Designing an antibody Fv against a helix-turn-helix protein

The surface covered by this antibody consists of one face of a helix, the loop that follows it and part of a later helix. It belongs to a helix-turn-helix domain-containing protein, of which the sequence may be just one domain.

Target: MSAVTPREREIIGWMAAGKTAAEIGAILAISPITVTTHIANAKAKLGVFKETALVAEALRNGIIR

Starting Fv: VH: QVQLVQSGAEVKKPGSSVKVSCKASGGIISDLSISWVRQAPGQGLEWMGWISPGIVKKNYAQKFQGRVIITADESSNTAYMELNSLKSEDTAVYYCAKIDPVPNDPSGSSTTMFMGIWGQGTMVTVSS VL: DIVLTQTPLSLPVSLGDQASISCRSSQSLVDDDGNTQLHWYLQKPGQSPKLLIYKVSDRASGVPDRFSGSGSGTDFTLKISRVEAEDLGVYFCSQLSEGPRTTFGAGTKLELK

Here is the predicted structure of the unmutated complex.
């Protein structure tokens, strides 16, 4: 079982591609607040509080490639 | 909706160890971040440490480094906190708590976290 | 290491009084997004703590508007405009700013005179 949901993984992938929450929301057809809520959930699960740390932790743990 | 249910009260002698359990329901332990916090009688809250079982990552407060061991077992869906070399000042209620973000934060922030779901507490009494 | 200092440690009140509780941080709690990560919890007798206020002034779900938070920089205040019996308990300020490590103030016990 992955530490993050499929939507969280998808959003982290776009973060790693350099997209902002607004850009990700446009890509996924959801509000930017919904995007930042998913990012916050993933940060809480991985014990990180910065976006760069979230991406690095996700790469380190094979959550994204 | 996640719930955390802790093991029962314990009476321990100085120099011994205690292991408190924190069983999750309504969620899988490997999807959670769990902190351990204690409260001596009539005193404040003291953070002891944290675990993210899904990525096998943990941190301890410096005060407890070397005496505390925080673990999680996916098969039983349970987190544990073990405190060794107990002293009378370790008499306290021990809580597990889940780290939660603020849902749908209208500011757009993804960094606001708090302890949203708490276990009921486990009283540990250390006496001669 | 961040230290949160609460005053007073005990606050005796009558029902209907205004109450004010101070929390001072040893350093700024402003994050990279400009949000100040200072939170308040209430622990009622015999219960686990519950979130009351987050980010200085934002009330958690279900918290009555008689609770208000204010402050900036390192100085913060929680106010109760009219104390009710259900408000009695211990109030903690808290921060959770650099990962899961949490700092709590020592607590302020709100109790009847």
């Amino acid at each position: 079982m992955s530490a993050v949901t499929p939507r969280e993984r998808e959003i982290i992938g776009w973060m790693a591609a350099g997209k902002t929450a607004a850009e990700i929301g446009a890509i996924l057809a959801i509000s930017p607040i919904t995007v930042t809520t998913h990012i916050a959930n993933a940060k809480a699960k991985l014990g990180v509080f910065k976006e760069t740390a979230l991406v690095a932790e996700a790469l380190r743990n094979g959550i994204i490639r | 909706q996640v719930q955390l249910v802790q093991s029962g009260a314990e009476v321990k002698k100085p120099g011994s160890s205690v292991k408190v359990s924190c069983k999750a329901s309504g969620g899988i332990i490997s999807d959670l971040s769990i902190s351990w916090v204690r409260q001596a009688p009539g005193q404040g809250l003291e953070w002891m440490g944290w675990i993210s079982p899904g990525i096998v990552k943990k941190n301890y407060a410096q005060k407890f480094q070397g005496r505390v061991i925080i673990t999680a077992d996916e098969s039983s869906n349970t987190a544990y906190m073990e405190l060794n070399s107990l002293k009378s000042e370790d008499t306290a209620v021990y809580y597990c708590a889940k780290i939660d973000p603020v849902p749908n934060d209208p500011s757009g922030s993804s960094t606001t976290m708090f302890m949203g779901i708490w276990g009921q507490g486990t009283m540990v009494t250390v006496s001669s | 290491d961040i230290v949160l200092t609460q005053t007073p440690l005990s606050l005796p009140v009558s029902l209907g009084d205004q109450a004010s509780i101070s929390c001072r941080s040893s350093q700024s709690l402003v994050d990279d997004d400009g949000n100040t990560q200072l939170h308040w919890y209430l622990q009622k007798p015999g219960q686990s703590p519950k979130l009351l206020i987050y980010k200085v002034s934002d009330r958690a779900s279900g918290v009555p508007d008689r609770f208000s938070g204010s402050g900036s920089g390192t100085d913060f205040t929680l106010k109760i405009s009219r104390v009710e019996a259900e408000d009695l308990g211990v109030y903690f300020c808290s921060q959770l700013s650099e990962g899961p490590r949490t700092t709590f103030g020592a607590g302020t016990k709100l109790e009847l005179k």

All structures and outcomes here are computed, so read every effect on binding as a prediction rather than a measurement. Antibody residues carry H: or L: for the heavy or light chain and are numbered sequentially along each chain; target residues have no prefix.

At the start, CDR-H3 lies along the target helix from Thr36 to Ala44. H:Ser33 and H:Ser52 hydrogen-bond to the backbone of Ala44 and Lys45, while H:Trp50 and H:Ile55 rest against Leu46. H:Met113 and L:Leu96 meet Phe49 in the loop. Salt bridges join H:Lys57 to Glu57 and L:Asp32 to Lys50. Each step mutates the best design so far, called the template, and is compared with it.

Step 1. H:P106D leaves predicted binding about the same. This CDR-H3 proline only grazes Ile33, and the aspartate only grazes Ala21, Pro32 and Thr36, so the new charge finds no partner. A few contacts shift elsewhere without net benefit, and the starting design remains the template.

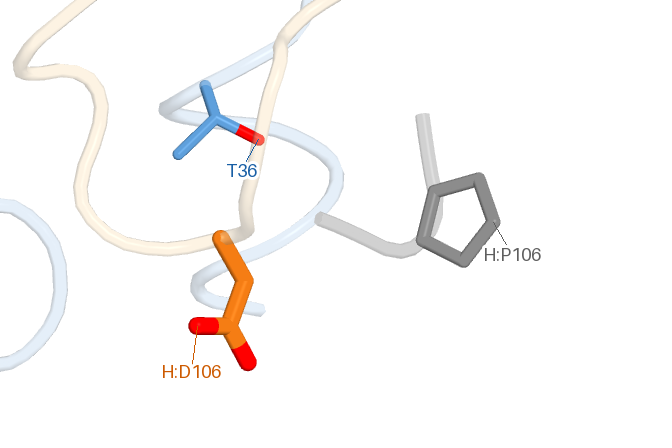
H:P106D near Thr36, with the old binder laid onto the new pose; old side chains are gray, new ones orange and target residues blue. Dashes in these pictures mark polar contacts in a single prediction; the description keeps to bonds found in a majority of the models.

Step 2. H:G108S, also in CDR-H3, is predicted to boost binding and is carried forward. The glycine brushes Thr36, whereas the serine makes no lasting target contact. Contacts therefore do not explain the gain, though replacing glycine may restrict the loop to more useful shapes.

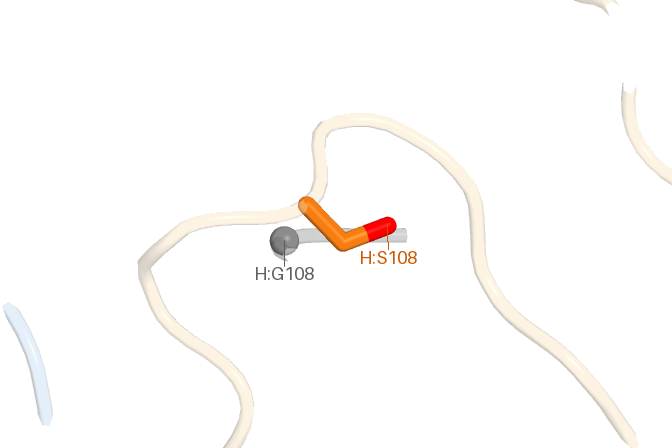
H:G108S, with the old binder laid onto the new pose and no target residue close enough to draw.

Step 3. With H:I55L, H:T111Q and L:Q37W, the design is expected to be a much weaker binder. In the template, H:Ile55 of CDR-H2 nestles against Leu46, Glu57 and Asn61, H:Thr111 touches Ala40 and hydrogen-bonds to Lys43, and L:Gln37 lies against Phe49. The variant cannot be placed reliably on the target. Altered branching or extra bulk could spoil any of these fits, and the template stays.

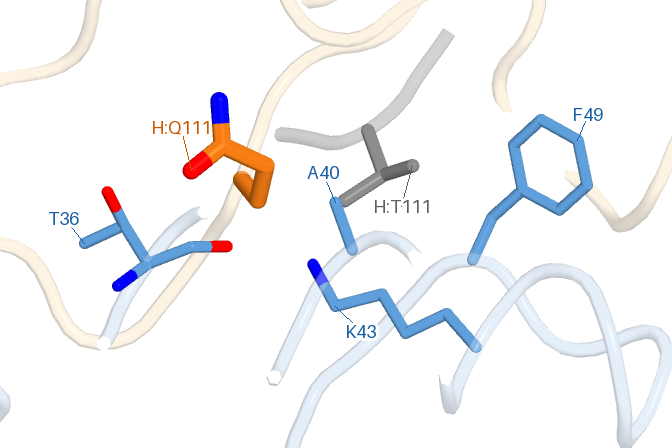
H:T111Q with Thr36, Ala40, Lys43 and Phe49.

Step 4. H:I55V, H:V102P and H:S109H make binding far less likely, by the model, and are dropped. No dependable pose emerges. The two CDR-H3 residues originally just skim Ala40 and Lys43, although a proline could reshape their loop. Valine shortens the side chain facing Leu46, which may loosen the packing there.

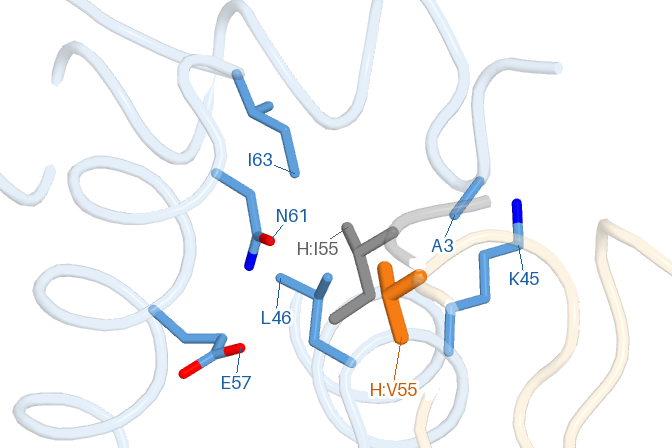
H:I55V beside Leu46, Glu57, Asn61 and neighboring residues.

Step 5. For H:S33D, H:M113D and L:G99I, the predicted effect is strongly negative. The template uses H:Ser33 to bond to the Ala44 backbone, H:Met113 to cover Lys43, Ala44 and Phe49, and L:Gly99 for a backbone-to-backbone hydrogen bond with Gly47. The variant's pose is uncertain. Burying carboxylates against backbone carbonyls or a nonpolar patch is usually costly, which may be why this set fails to replace the template.

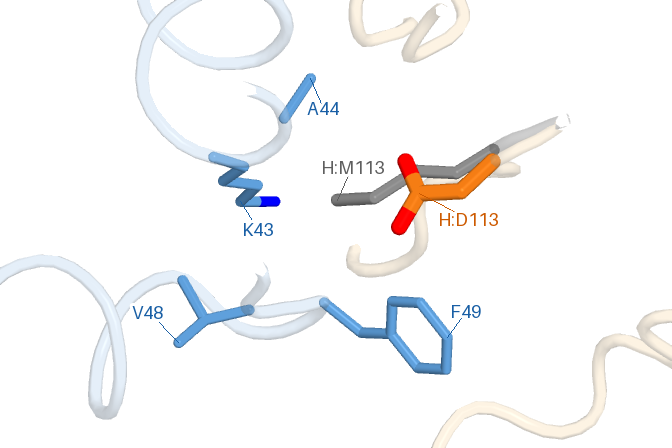
H:M113D with Lys43, Ala44, Val48 and Phe49, the variant laid onto the earlier pose.

Step 6. Combining H:S30I, H:I55L and H:K57I is predicted to diminish binding sharply, so the template is kept. H:Ser30 has only glancing contact with the target's N-terminus, but H:Lys57 forms the salt bridge to Glu57, which isoleucine cannot do. The neighboring contact with Leu46 is altered too. With no trustworthy pose, their shares of the loss are unknown.

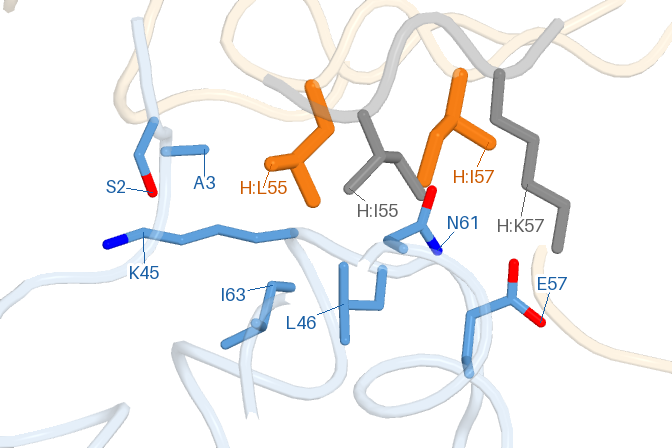
H:I55L and H:K57I near Leu46, Glu57 and Asn61.

Step 7. H:I55G, L:L96S and L:S97R give what is expected to be a far weaker binder, and none is kept. The model finds no convincing placement. Glycine removes the side chain covering Leu46, serine shrinks the one against Phe49, and arginine brings a large cation to the edge of that ring. Less nonpolar contact at both sites is a plausible cause.

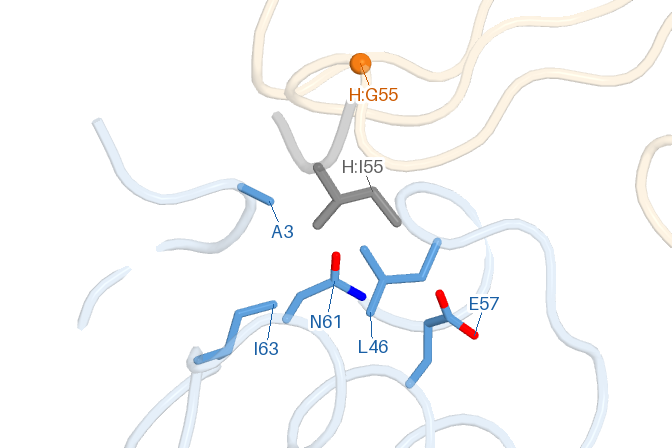
H:I55G with Leu46, Glu57 and Asn61 among the residues drawn, the variant laid onto the earlier pose.

Step 8. The predicted effect of H:G54R, H:N104M and L:G99T is negative, and the template stands. H:Asn104 has no persistent contact in the template. H:Gly54 sits near Met1 and Ala3, and L:Gly99 bonds to the Gly47 backbone. Side chains at either glycine could hinder a close approach, but the pose is too uncertain to confirm this.

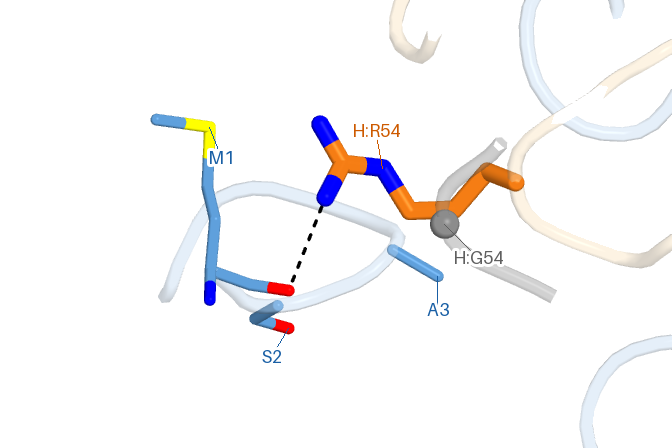
H:G54R beside Met1, Ser2 and Ala3.

Step 9. A design with H:I55S, H:M113Q and L:L96Y is less likely to bind, by the model, and is set aside. It has no reliable pose. All three original residues supply hydrophobic contact, the first with Leu46 and the others with Phe49. Every replacement introduces a polar group, which probably suits these surfaces less well.

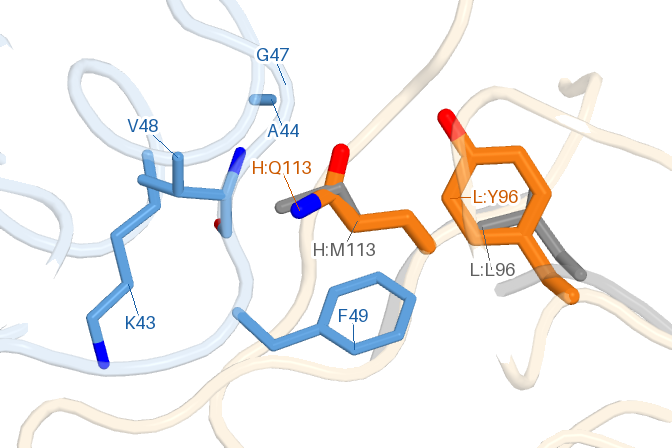
H:M113Q and L:L96Y near Lys43, Ala44 and Phe49, the variant laid onto the earlier pose.

Step 10. H:S52W alone is predicted to diminish binding and is not retained. The serine's hydrogen bond to the Lys45 backbone gives way to tryptophan packing on Leu46 and Gly47. Meanwhile H:Trp50 loses those same partners, and L:Gln37 leaves Phe49. The new ring seems to displace a neighbor that already does its job, sacrificing a hydrogen bond in the process.

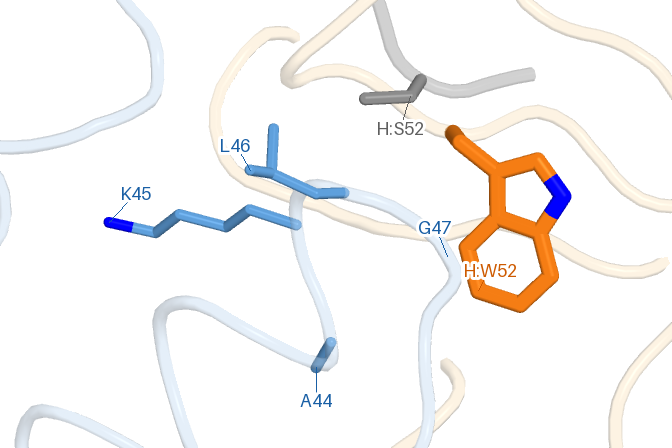
H:S52W with Ala44, Lys45, Leu46 and Gly47.

Step 11. H:P101I in CDR-H3 is expected to give a weaker binder, leaving the template unchanged. Proline lies against Ala40, Asn41 and Ala44. Isoleucine keeps both alanines but exchanges Asn41 for Lys43 and Phe49. Although L:Pro100 gains Phe49, H:Met113 loses Lys43, H:Trp50 loses Leu46 and H:Ile55 loses Asn61. The compact, rigid proline apparently lets the surrounding residues seat better.

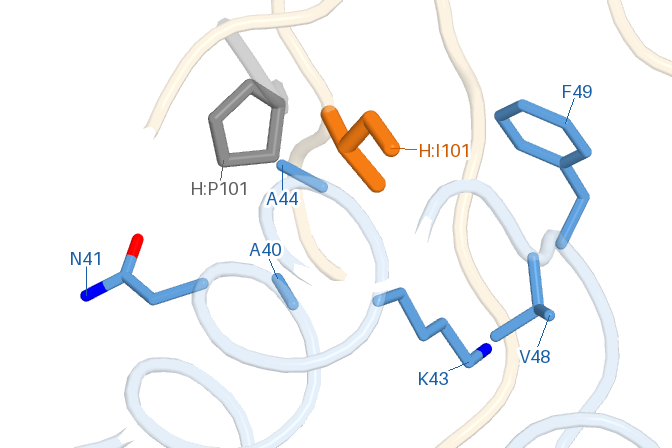
H:P101I with Ala40, Asn41, Lys43, Ala44, Val48 and Phe49.

Step 12. H:I55Q, H:K57Y and L:D33E together have a large negative predicted effect and are discarded. The model cannot settle on a pose. The light-chain mutation preserves a charge that only just reaches Lys50. The heavy-chain pair looks more disruptive, putting an amide beside Leu46 and removing the positive partner of Glu57.

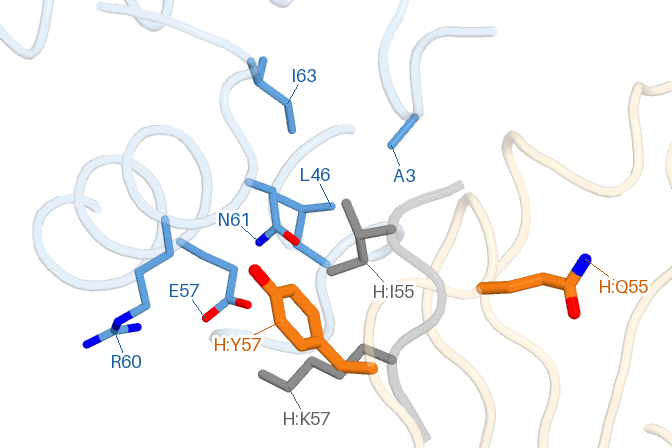
H:K57Y and H:I55Q near Leu46, Glu57, Arg60 and Asn61, the variant laid onto the earlier pose.

Step 13. With H:L32E, H:W50F and L:Q37D, binding is less likely, by the model, so the template stays. H:Leu32 makes no sustained target contact, though it may support CDR-H1. Phenylalanine offers Leu46 and Gly47 a smaller ring than tryptophan does, and aspartate puts charge where glutamine meets Phe49. Any of these could matter, and the variant's placement is unresolved.

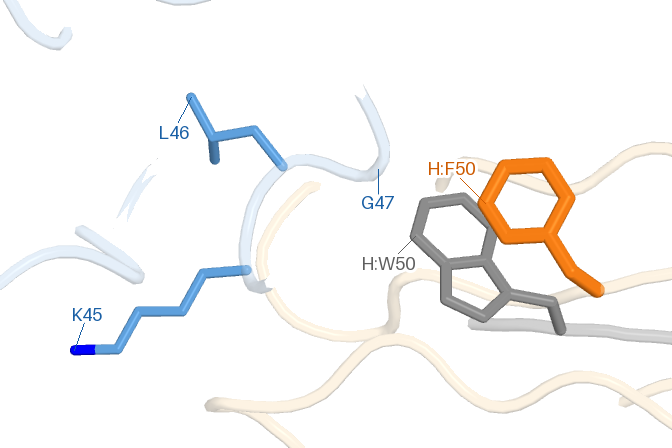
H:W50F with Lys45, Leu46 and Gly47.

Step 14. H:I55K by itself is predicted to diminish binding greatly and is rejected. Isoleucine packs against Leu46, Glu57 and Asn61; with lysine, no credible pose remains. A nearby glutamate might seem to invite a positive charge, but Glu57 already pairs with H:Lys57. The likely need here is a well-shaped hydrophobic side chain. That fits the earlier losses involving this position, although those all include other mutations.

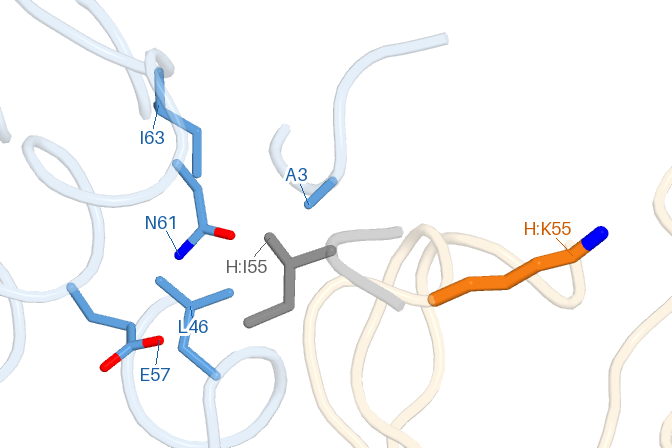
H:I55K near Leu46, Glu57, Asn61 and Ile63, the variant laid onto the earlier pose.

Step 15. H:I28S, H:P103R and L:P100L yield what is expected to be a stronger binder, which becomes the template. H:Arg103 reaches Thr36 and Thr37, packing against and hydrogen-bonding to both, where proline had no steady contact. L:Leu100 keeps Gly47 and adds Phe49, while position H:28 stays off the target. Elsewhere, H:Ser109 meets Thr36 and L:Asp33 forms a salt bridge with Lys50. Longer reach at the edges may help, but no single mutation can be credited.

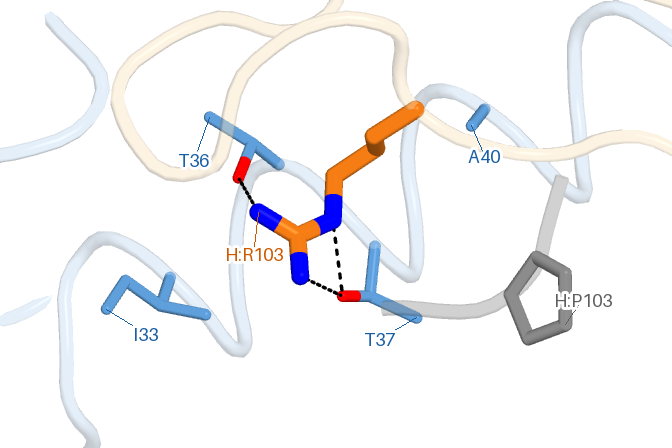
H:P103R with Ile33, Thr36, Thr37 and Ala40, the old binder laid onto the new pose.

Step 16. For H:D31N, H:P106G and L:L100I the predicted effect is positive, and all three are carried forward. In CDR-H1, the aspartate barely reaches the target, whereas asparagine hydrogen-bonds to the backbone of Ser2 and Ala3 and lies against Lys45. An amide can donate hydrogen bonds as a carboxylate cannot, which may contribute. H:Gly106 remains peripheral, and L:Ile100 keeps Gly47 but not Phe49. H:Ser30 gains Met1 and H:Thr111 bonds to Lys43, while H:Arg103 loses its bond to Thr37 and H:Ser109 moves off the helix.

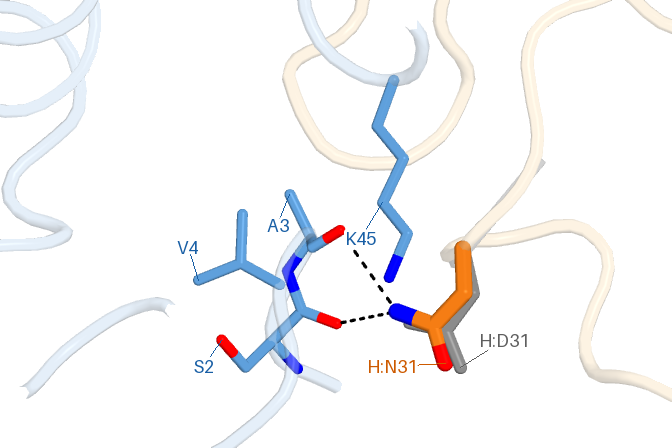
H:D31N with Ser2, Ala3, Val4 and Lys45.

Step 17. H:I55F, H:T111D and L:D32E are predicted to diminish binding and are not adopted. Phenylalanine keeps Leu46 but trades Glu57 and Asn61 for Ala3, Val4, Lys45 and Ile63. H:Asn31 gains a bond to Lys45 but loses those to the N-terminal backbone, perhaps crowded by the ring. H:Asp111 scarcely touches Lys43, giving up the threonine's hydrogen bond and packing despite its complementary charge. L:Glu32 preserves the Lys50 salt bridge, making it the least likely cause.

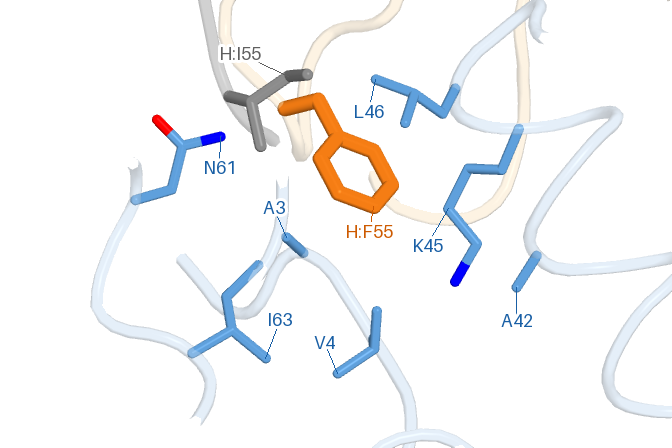
H:I55F with Ala3, Val4, Lys45, Leu46 and Ile63 among the residues drawn.

Step 18. With H:S52E, H:I55V and L:L96P, the design is far less likely to bind, by the model, and the template is retained. No secure pose is found. Glutamate replaces the small hydroxyl that bonds to the Lys45 backbone, valine offers less to Leu46, and proline removes the leucine against Phe49. Several central contacts are probably disturbed at once.

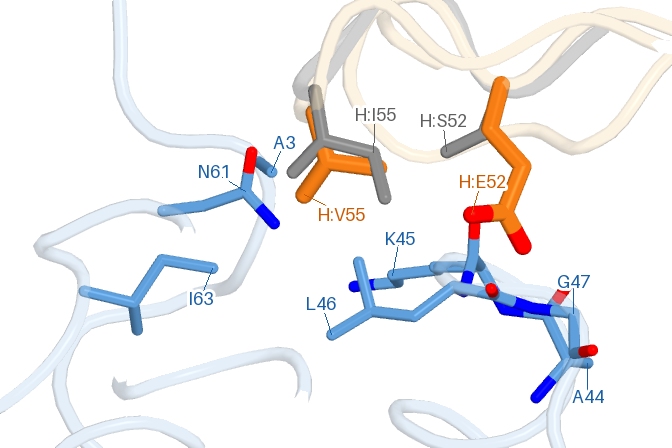
H:I55V and H:S52E near Lys45, Leu46 and Gly47, the variant laid onto the earlier pose.

The best design is the template from step 16. Relative to the start, it carries H:I28S, H:D31N, H:P103R, H:P106G, H:G108S and L:P100I. It is expected to be a much stronger binder, although its modelled interface is only moderately confident.

Final Fv: VH: QVQLVQSGAEVKKPGSSVKVSCKASGGSISNLSISWVRQAPGQGLEWMGWISPGIVKKNYAQKFQGRVIITADESSNTAYMELNSLKSEDTAVYYCAKIDPVRNDGSSSSTTMFMGIWGQGTMVTVSS VL: DIVLTQTPLSLPVSLGDQASISCRSSQSLVDDDGNTQLHWYLQKPGQSPKLLIYKVSDRASGVPDRFSGSGSGTDFTLKISRVEAEDLGVYFCSQLSEGIRTTFGAGTKLELK

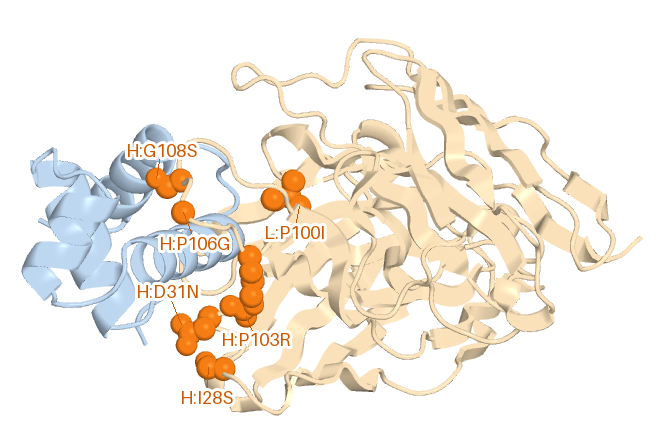
The whole final complex, with the target pale blue, the binder pale orange and side chains that differ from the start as orange spheres.

The predictions favor a conserved core around the end of the target helix and its loop. The clearest preferences, each tested by a lone mutation, are isoleucine at H:55 against Leu46, a small hydrogen-bonding serine at H:52 for the Lys45 backbone, and compact proline at H:101 over Ala40 and Ala44. Evidence from combined mutations also supports keeping H:Trp50 on Leu46 and Gly47, H:Met113 and L:Leu96 on Phe49, H:Ser33 and H:Thr111 as small polar partners for the helix, and glycine at L:99.

Around this core, the predictions favor a positive H:Lys57 opposite Glu57, acidic residues at L:32 and L:33 opposite Lys50, and an amide at H:31 for the N-terminal backbone. The periphery offers the most room for change, including serine at H:108; the contacts of H:Arg103 are less certain, as they do not stand out in the final interface. The changes to avoid, by these predictions, are charged or polar groups on the Leu46 and Phe49 patches, smaller side chains that uncover them, and added bulk that displaces a well-seated neighbor.